Biochemist: The target is an NYN domain-containing protein from a Planctomycetota bacterium: MSRHGALHVLVDGHNVLHLDPRLRGLIAASPERARAELERLLANRPRVVLFYDGGPGGVVSEARRQGLAIDYSGAGSADDRIMRWLLFHPDARATLVSDDAELTRRARAVGARILPARGFLDAVQGGPEAPVKPDRALSPAEVDEWMKIFGVEE

The starting binder is: SESEKREKLLEIIANFIQFFEDHSKSDEDIDEIIFIERILQKSEDIEDLKEFLKFLKELLKEIMQ

Modelled complex:
Amino acid sequence: MSRHGALHVLVDGHNVLHLDPRLRGLIAASPERARAELERLLANRPRVVLFYDGGPGGVVSEARRQGLAIDYSGAGSADDRIMRWLLFHPDARATLVSDDAELTRRARAVGARILPARGFLDAVQGGPEAPVKPDRALSPAEVDEWMKIFGVEE
Amino acid sequence: SESEKREKLLEIIANFIQFFEDHSKSDEDIDEIIFIERILQKSEDIEDLKEFLKFLKELLKEIMQ
């Protein structure tokens, strides 16, 4: 059952693995170690789904490791699995992490927000988990004024 | 300047997130919003911040119903 209003982050595994400098070096020696490291960095994020091409047995399958959902495309493509996910969860507020131009064009067309894969893991690993606090609270009137200036209202 | 606009957008986003933390019943949603904000703070594209703010506004409407 889809949770109404639930936030999801969809990660293009192949794209992230090849764009992150730390993981790119591991792929040539051991793709398994590179995937394990990515999975460890994303562990215990229940709203994240990590998509890979291929997978065990060459079939579409799903796994959960360290509190992380993983989707394997089998003989097809992870791009098509991502697009299928988006179409089957139209009420989800999904964000796709990928630098692939064609995939991101397709995902935007169905309403997904796009975040770059380059630098993604630096952001995930950087800094304390504490939220950023504003220097001062803005009044509701100030917020409304700035929202209109930025064109976010109506 | 564009730098000033970006800083103001980030400040507004932070105010919305503080409001969600104060009023939301879903710690999981708050954790994901903070995660996305952290990623967006690295973005050079001010339009990404505007789209996120639009998203937060719509989410607020749904929570407050």
């Amino acid at each position: 059952m889809s949770r109404h209003g639930a936030l999801h982050v969809l990660v293009d595994g192949h794209n992230v693995l090849h764009l992150d400098p730390r993981l790119r070096g591991l792929i040539a020696a051991s793709p398994e170690r590179a995937r394990a490291e990515l999975e460890r960095l994303l562990a215990n994020r229940p709203r994240v789904v990590l998509f890979y091409d291929g997978g065990p047995g060459g079939v579409v399958s799903e796994a959960r490791r360290q509190g992380l959902a993983i989707d394997y495309s089998g003989a097809g493509s992870a791009d098509d699995r991502i697009m299928r996910w988006l179409l089957f969860h139209p009420d989800a507020r999904a964000t796709l992490v990928s630098d692939d131009a064609e995939l991101t064009r397709r995902a935007r067309a169905v309403g997904a927000r796009i975040l770059p894969a380059r630098g993604f893991l630096d952001a995930v690993q950087g800094g304390p988990e504490a939220p950023v606090k504003p220097d001062r609270a803005l009044s509701p009137a100030e917020v409304d004024e700035w929202m209109k200036i930025f064109g976010v209202e109506e | 300047s564009e730098s000033e606009k970006r800083e103001k957008l980030l400040e507004i986003i932070a105010n919305f997130i503080q409001f969600f933390e104060d009023h939301s019943k879903s710690d999981e949603d708050i954790d994901e919003i903070i995660f996305i904000e952290r990623i967006l703070q690295k973005s050079e594209d001010i339009e990404d911040l505007k789209e996120f703010l639009k998203f937060l506004k719509e989410l607020l409407k749904e929570i407050m119903q």

Where is the site?

Structural biologist: It spans target helices, strands and loops, mixing hydrophobic residues such as Leu7, Leu115 and Phe150 with arginines such as Arg45, Arg108 and Arg113. Every structure and binding outcome here is predicted, and none is measured. The starting binder, our first incumbent, has no reliable placement on the target.

Biochemist: Is the interaction likely to be reinforced by K5Y?

Structural biologist: No, likely left as is. An aromatic ring replaces a charge in binder helix 1, but neither version docks convincingly. We keep Lys5.

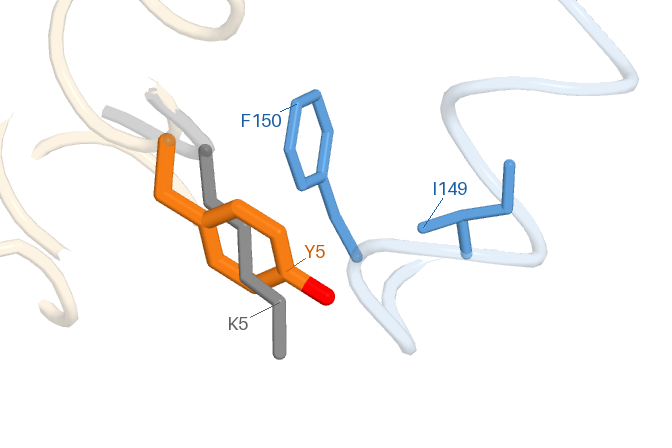
K5Y near target Ile149 and Phe150, with the old side chain gray, the new one orange and target residues blue. The close-ups each come from a single predicted structure, whose polar contacts are dashed; a bond that most other predictions lack is treated as absent in the text.

Biochemist: Rate E32R+I33W+R38K: helps, hurts, or neutral?

Structural biologist: Predicted to hurt. Helix 2 receives a charge reversal, a bulky ring and a different basic residue. With no trustworthy pose before or after, contacts cannot explain the decline. All are dropped.

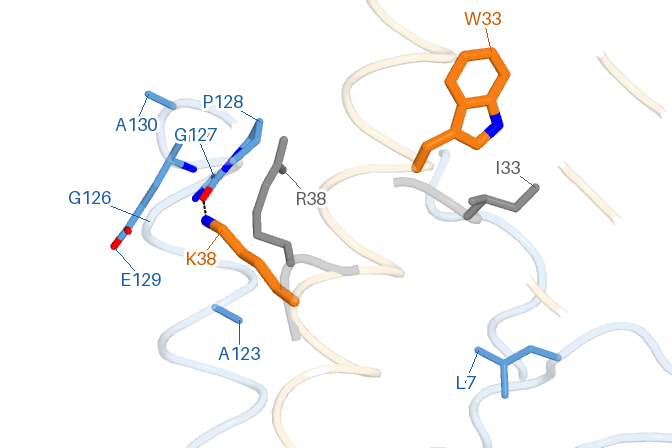
R38K and I33W with target Leu7, Ala123 and Gly126 through Ala130.

Biochemist: Will the target be bound less tightly after L53V?

Structural biologist: No, about equally tightly in the prediction. Shortening this helix 3 side chain leaves the placement uncertain, so Leu53 stays.

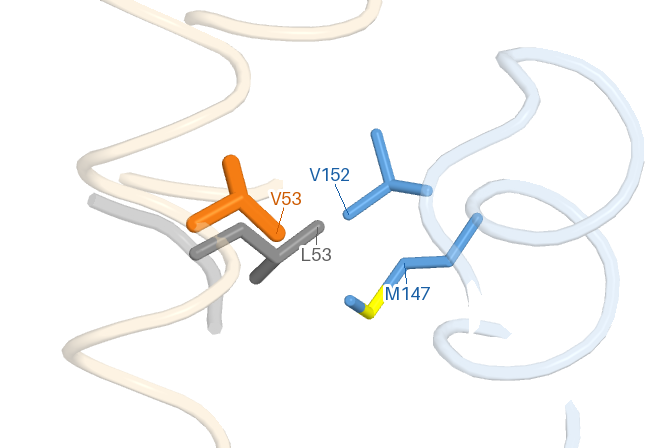
L53V beside target Met147 and Val152.

Biochemist: Is I36V likely to reinforce the interaction?

Structural biologist: Yes, likely greatly reinforced. The binder now has a credible pose, with Val36 in helix 2 against target Leu7. Valine keeps isoleucine's hydrophobic, branched character with one carbon fewer, which may let the helix sit closer. This becomes the incumbent.

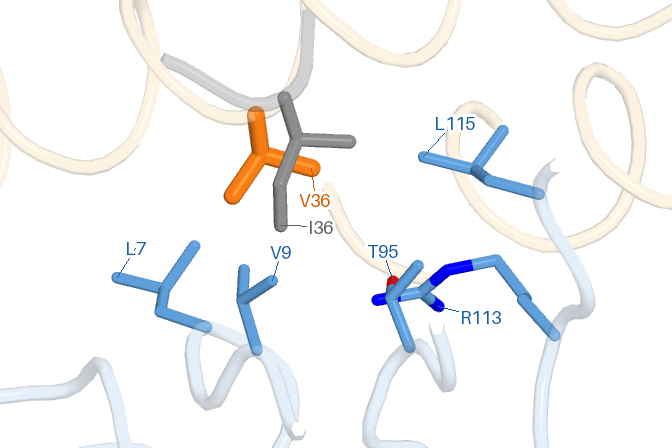
I36V among target Leu7, Val9, Thr95, Arg113 and Leu115.

Biochemist: Does F55Y help, hurt, or do neither?

Structural biologist: It is predicted to hurt badly. Phe55 in binder helix 3 rests against target His4, Ala6 and Leu7; with tyrosine, the docking becomes unreliable. Perhaps the added hydroxyl lacks room or a polar partner. Phe55 stays.

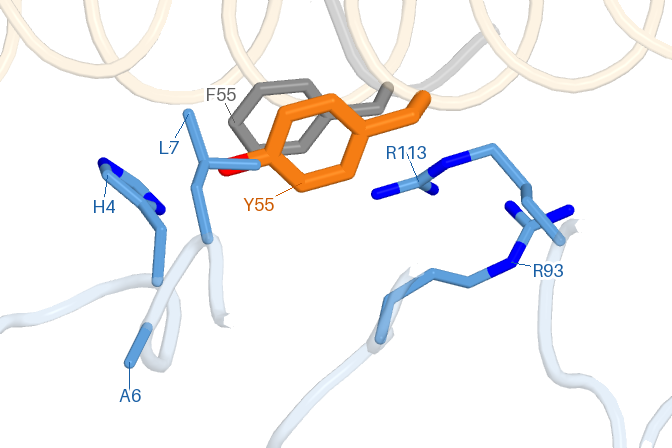
F55Y with target His4, Ala6, Leu7, Arg93 and Arg113.

Biochemist: Should we expect looser binding after E7K?

Structural biologist: No, about the same is expected. Neither side chain at this helix 1 position engages the target consistently. Elsewhere, binder Phe55 and Lys57 lose touch with target His4 and Glu153 respectively, while binder Arg38 moves away from the like-charged target Arg45. The incumbent stands.

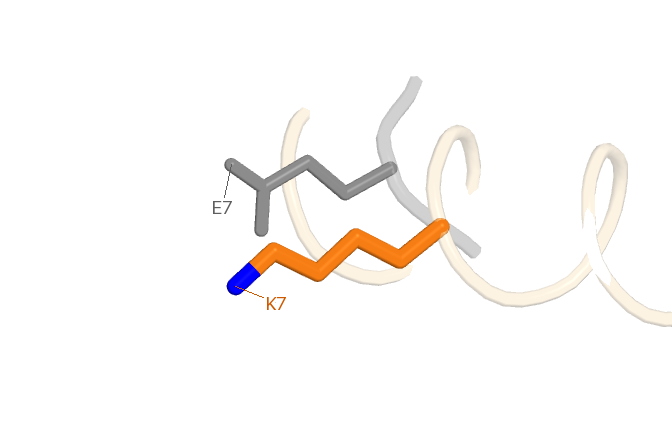
E7K, with no target residue close enough to draw.

Biochemist: Is the interaction likely to be reinforced by I39L+K42Y+E62K?

Structural biologist: Yes, likely reinforced. In helix 2, Leu39 keeps isoleucine's contacts with target Val9, Leu115 and Phe120 and also reaches Ala123. Tyr42 lies against that alanine, as lysine did. In helix 3, Lys62 gives up glutamate's hydrogen bond to target His4. Elsewhere, binder Glu51 meets target Arg93, while binder Phe35, Arg38 and Phe55 shed some packing. Better coverage of the hydrophobic patch is plausible, but no edit is isolated. All enter the incumbent.

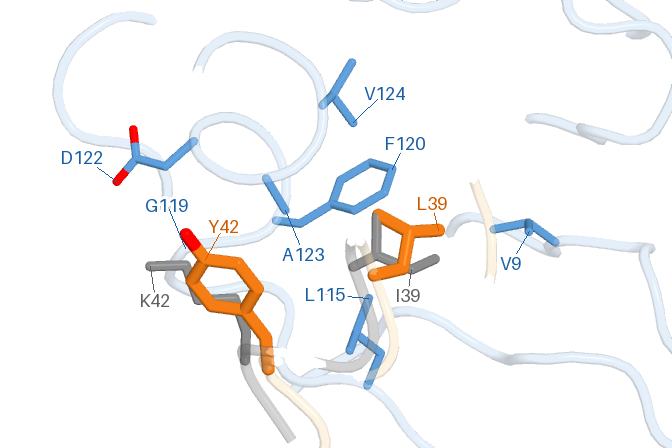
I39L and K42Y by target Val9, Leu115, Phe120 and Ala123.

Biochemist: How do you rate E7K+E28K+E32M?

Structural biologist: Predicted to hurt severely, leaving no dependable pose. Binder positions 7 and 28 had no stable contacts, but Glu32 in helix 2 lay against target Leu7 and Arg47. Removing acids and adding lysines may suit this arginine-rich surface poorly. E7K alone was neutral earlier, so suspicion falls on the others or the combination. None is kept.

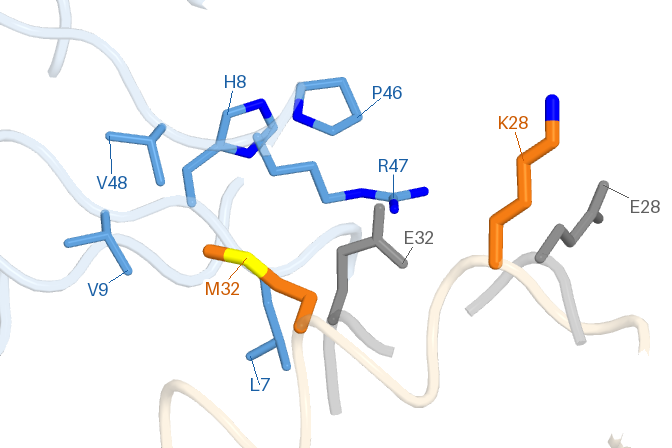
E32M and E28K near target Leu7, Pro46, Arg47 and Val48.

Biochemist: Will the target be held less tightly after K57N?

Structural biologist: No, the modelled binding is about equal. Both side chains reach from helix 3 to target Met147, suggesting that this contact needs neither lysine's length nor its charge. We retain Lys57.

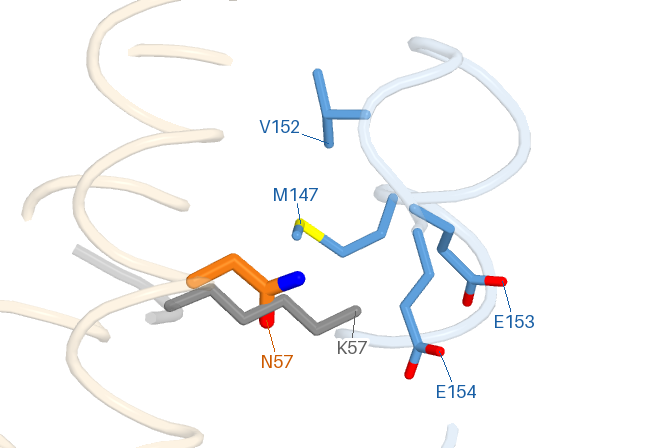
K57N with target Met147, Val152, Glu153 and Glu154.

Biochemist: Is I34L+R38E+E58I likely to strengthen the interaction?

Structural biologist: No, likely heavily undermined, and the placement becomes uncertain. Binder Ile34 had no persistent contact, and Glu58 only grazed target Glu154. Binder Arg38 sat near target Arg45, so a charge reversal looks attractive, yet this combination does not bear that out. The contacts give no clear explanation, and the incumbent stays.

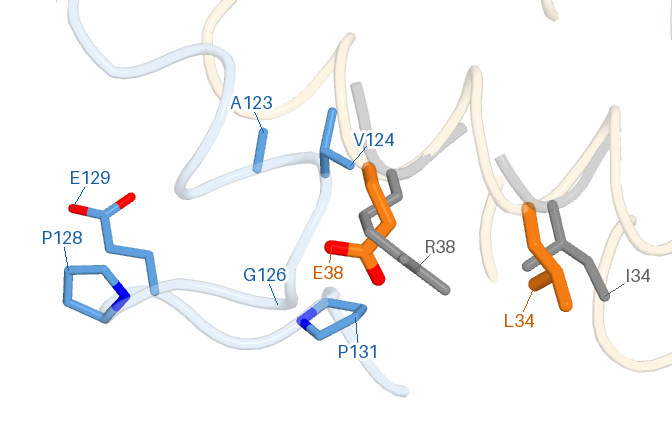
R38E and I34L near target Ala123, Val124, Gly126 and Pro131.

Biochemist: Rate L39F+D45E: helps, hurts, or neutral?

Structural biologist: It hurts greatly in the prediction, with no convincing pose left. Binder Leu39 filled the patch around target Val9 and Phe120, and Asp45, in a binder loop, formed a salt bridge with target Arg108. A ring may crowd the patch, or the longer acid may misplace its charge. Both are discarded.

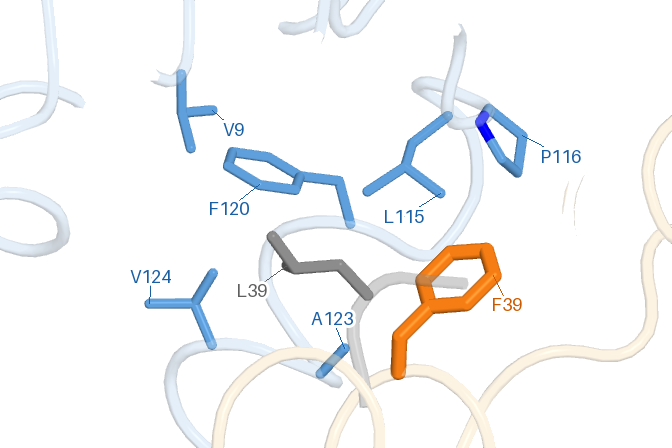
L39F among target Val9, Leu115, Phe120 and Ala123.

Biochemist: Will binding be less tight after E7K+E51S?

Structural biologist: No, it is predicted to be tighter. Lys7 still has no lasting contact. In helix 3, Glu51 leaned on target Arg93, whereas Ser51 touches and hydrogen-bonds to target Arg113. Binder Ile17 also gains target Pro131, and binder Phe55 regains His4. Since E7K alone was neutral on an earlier incumbent, the small hydroxyl side chain is the likelier contributor. Both are carried forward.

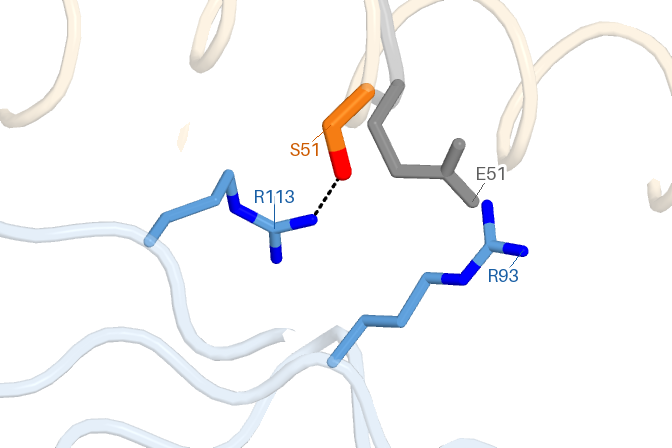
E51S with target Arg93 and Arg113.

Biochemist: Is the interaction likely to be reinforced by K8I+F52L?

Structural biologist: No, likely much weakened, without a reliable pose. Lys8 in helix 1 lay along target Trp146 and Phe150, and Phe52 in helix 3 against target Arg113. Both pair a long basic side chain with aromatic surface, which the aliphatic replacements may not reproduce. Either loss could matter, and neither edit is kept.

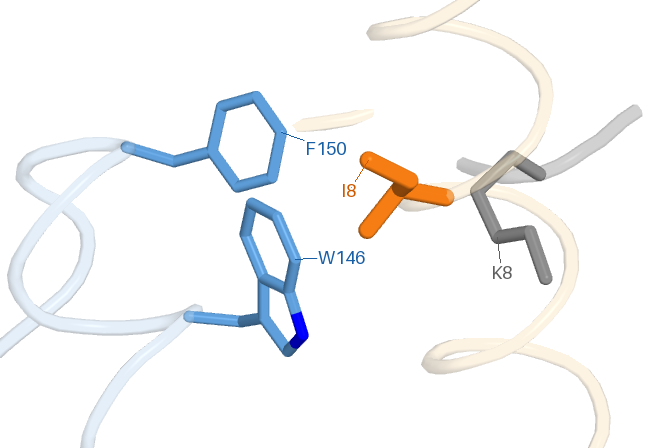
K8I beside target Trp146 and Phe150.

Biochemist: Is L40F helpful, harmful, or neutral?

Structural biologist: Very harmful, by prediction, although the binder still docks. In helix 2, Phe40 keeps leucine's contact with target Arg113 and adds Leu115. Binder Ala14, Lys57 and Leu59 gain target Pro134, Glu154 and Met1 respectively. However, binder Phe52 loses Arg113 and Phe55 loses His4. The larger ring may displace helix 3, a cost the new contacts apparently do not repay. Leu40 stays.

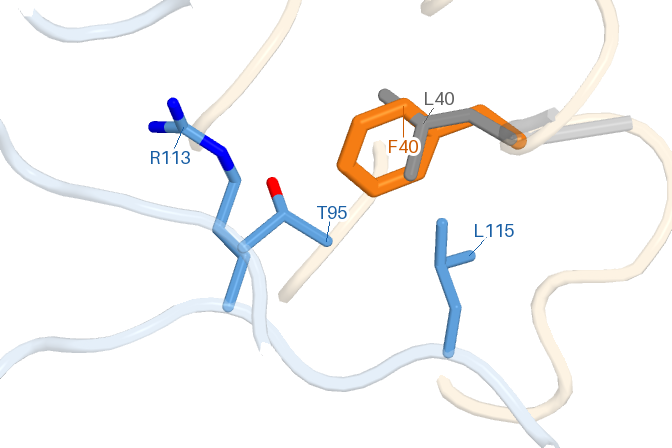
L40F with target Thr95, Arg113 and Leu115.

Biochemist: Will the target be bound less tightly after R38F+L53I+K54L?

Structural biologist: Yes, far less tightly in the prediction, and the pose is no longer trustworthy. In the incumbent, Arg38 hydrogen-bonds to the backbone of target Ala123, Val124 and Gly126, which phenylalanine's side chain cannot do. Binder Leu53 touches target Met147 and Val152, and Lys54 touches Val152 and Glu154, so their replacements could also contribute. All are dropped.

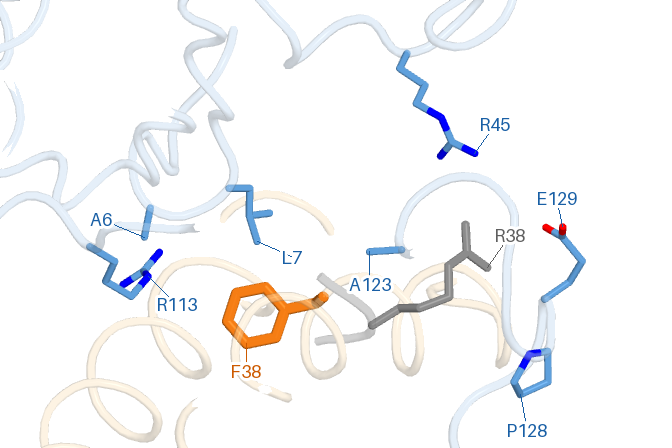
R38F, overlaid on the incumbent's pose, with target residues including Arg45, Ala123, Pro128 and Glu129.

Biochemist: Is L9V+S43I+L53W likely to reinforce the interaction?

Structural biologist: No, likely sharply undermined, with no credible docking. Leu9 in helix 1 met target Phe150, and Ser43, in a binder loop, skimmed target Ile114 through Pro116. Valine may fall short, isoleucine may crowd the loop, or tryptophan may overfill Leu53's place by target Met147 and Val152. These possibilities cannot be separated, and the incumbent stands.

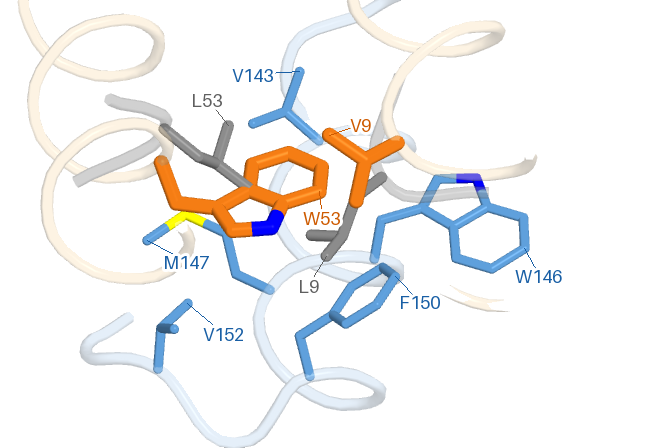
L53W and L9V near target Trp146, Met147, Phe150 and Val152.

Biochemist: Which design is best overall?

Structural biologist: The one carrying E7K+I36V+I39L+K42Y+E51S+E62K. It has a confident modelled interface and is predicted to bind far better than the start: SESEKRKKLLEIIANFIQFFEDHSKSDEDIDEIIFVERLLQYSEDIEDLKSFLKFLKELLKKIMQ

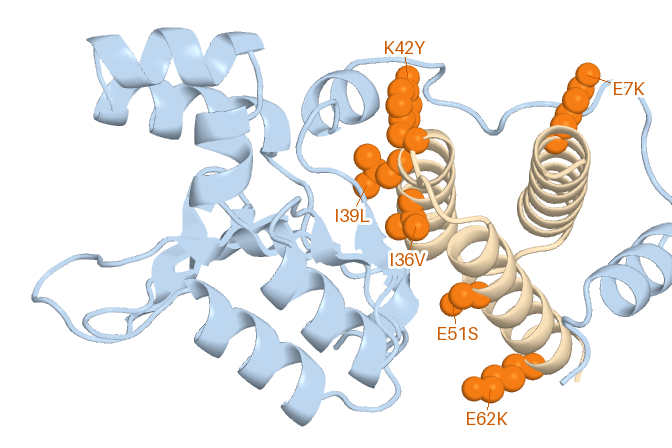
The final complex, with the target pale blue, the binder pale orange and side chains that differ from the start as orange spheres.

Biochemist: What does this target want from a binder?

Structural biologist: The predictions favor closely fitted hydrophobic side chains: binder Val36 and Phe55 against target Leu7, Leu39 in the Val9, Leu115 and Phe120 patch, and Leu40, Phe52 and a small polar Ser51 around target Arg113. Binder Lys8, Leu9, Ile12, Phe16 and Leu53 cover the target stretch from Val143 to Val152.

Polar contacts complete the modelled interface. Binder Asp45 and Asp48 pair with target Arg108, Asp29 with Arg47, and Glu21 with Lys133, while binder Arg38 donates hydrogen bonds to target backbone. These are supported by the pose rather than by single edits.

The clearest things the predictions disfavor are extra bulk at binder positions 36 and 40 and a hydroxyl on Phe55. Combinations that enlarge Leu39 or replace Glu32 or Arg38 also fare poorly, though the blame there remains uncertain.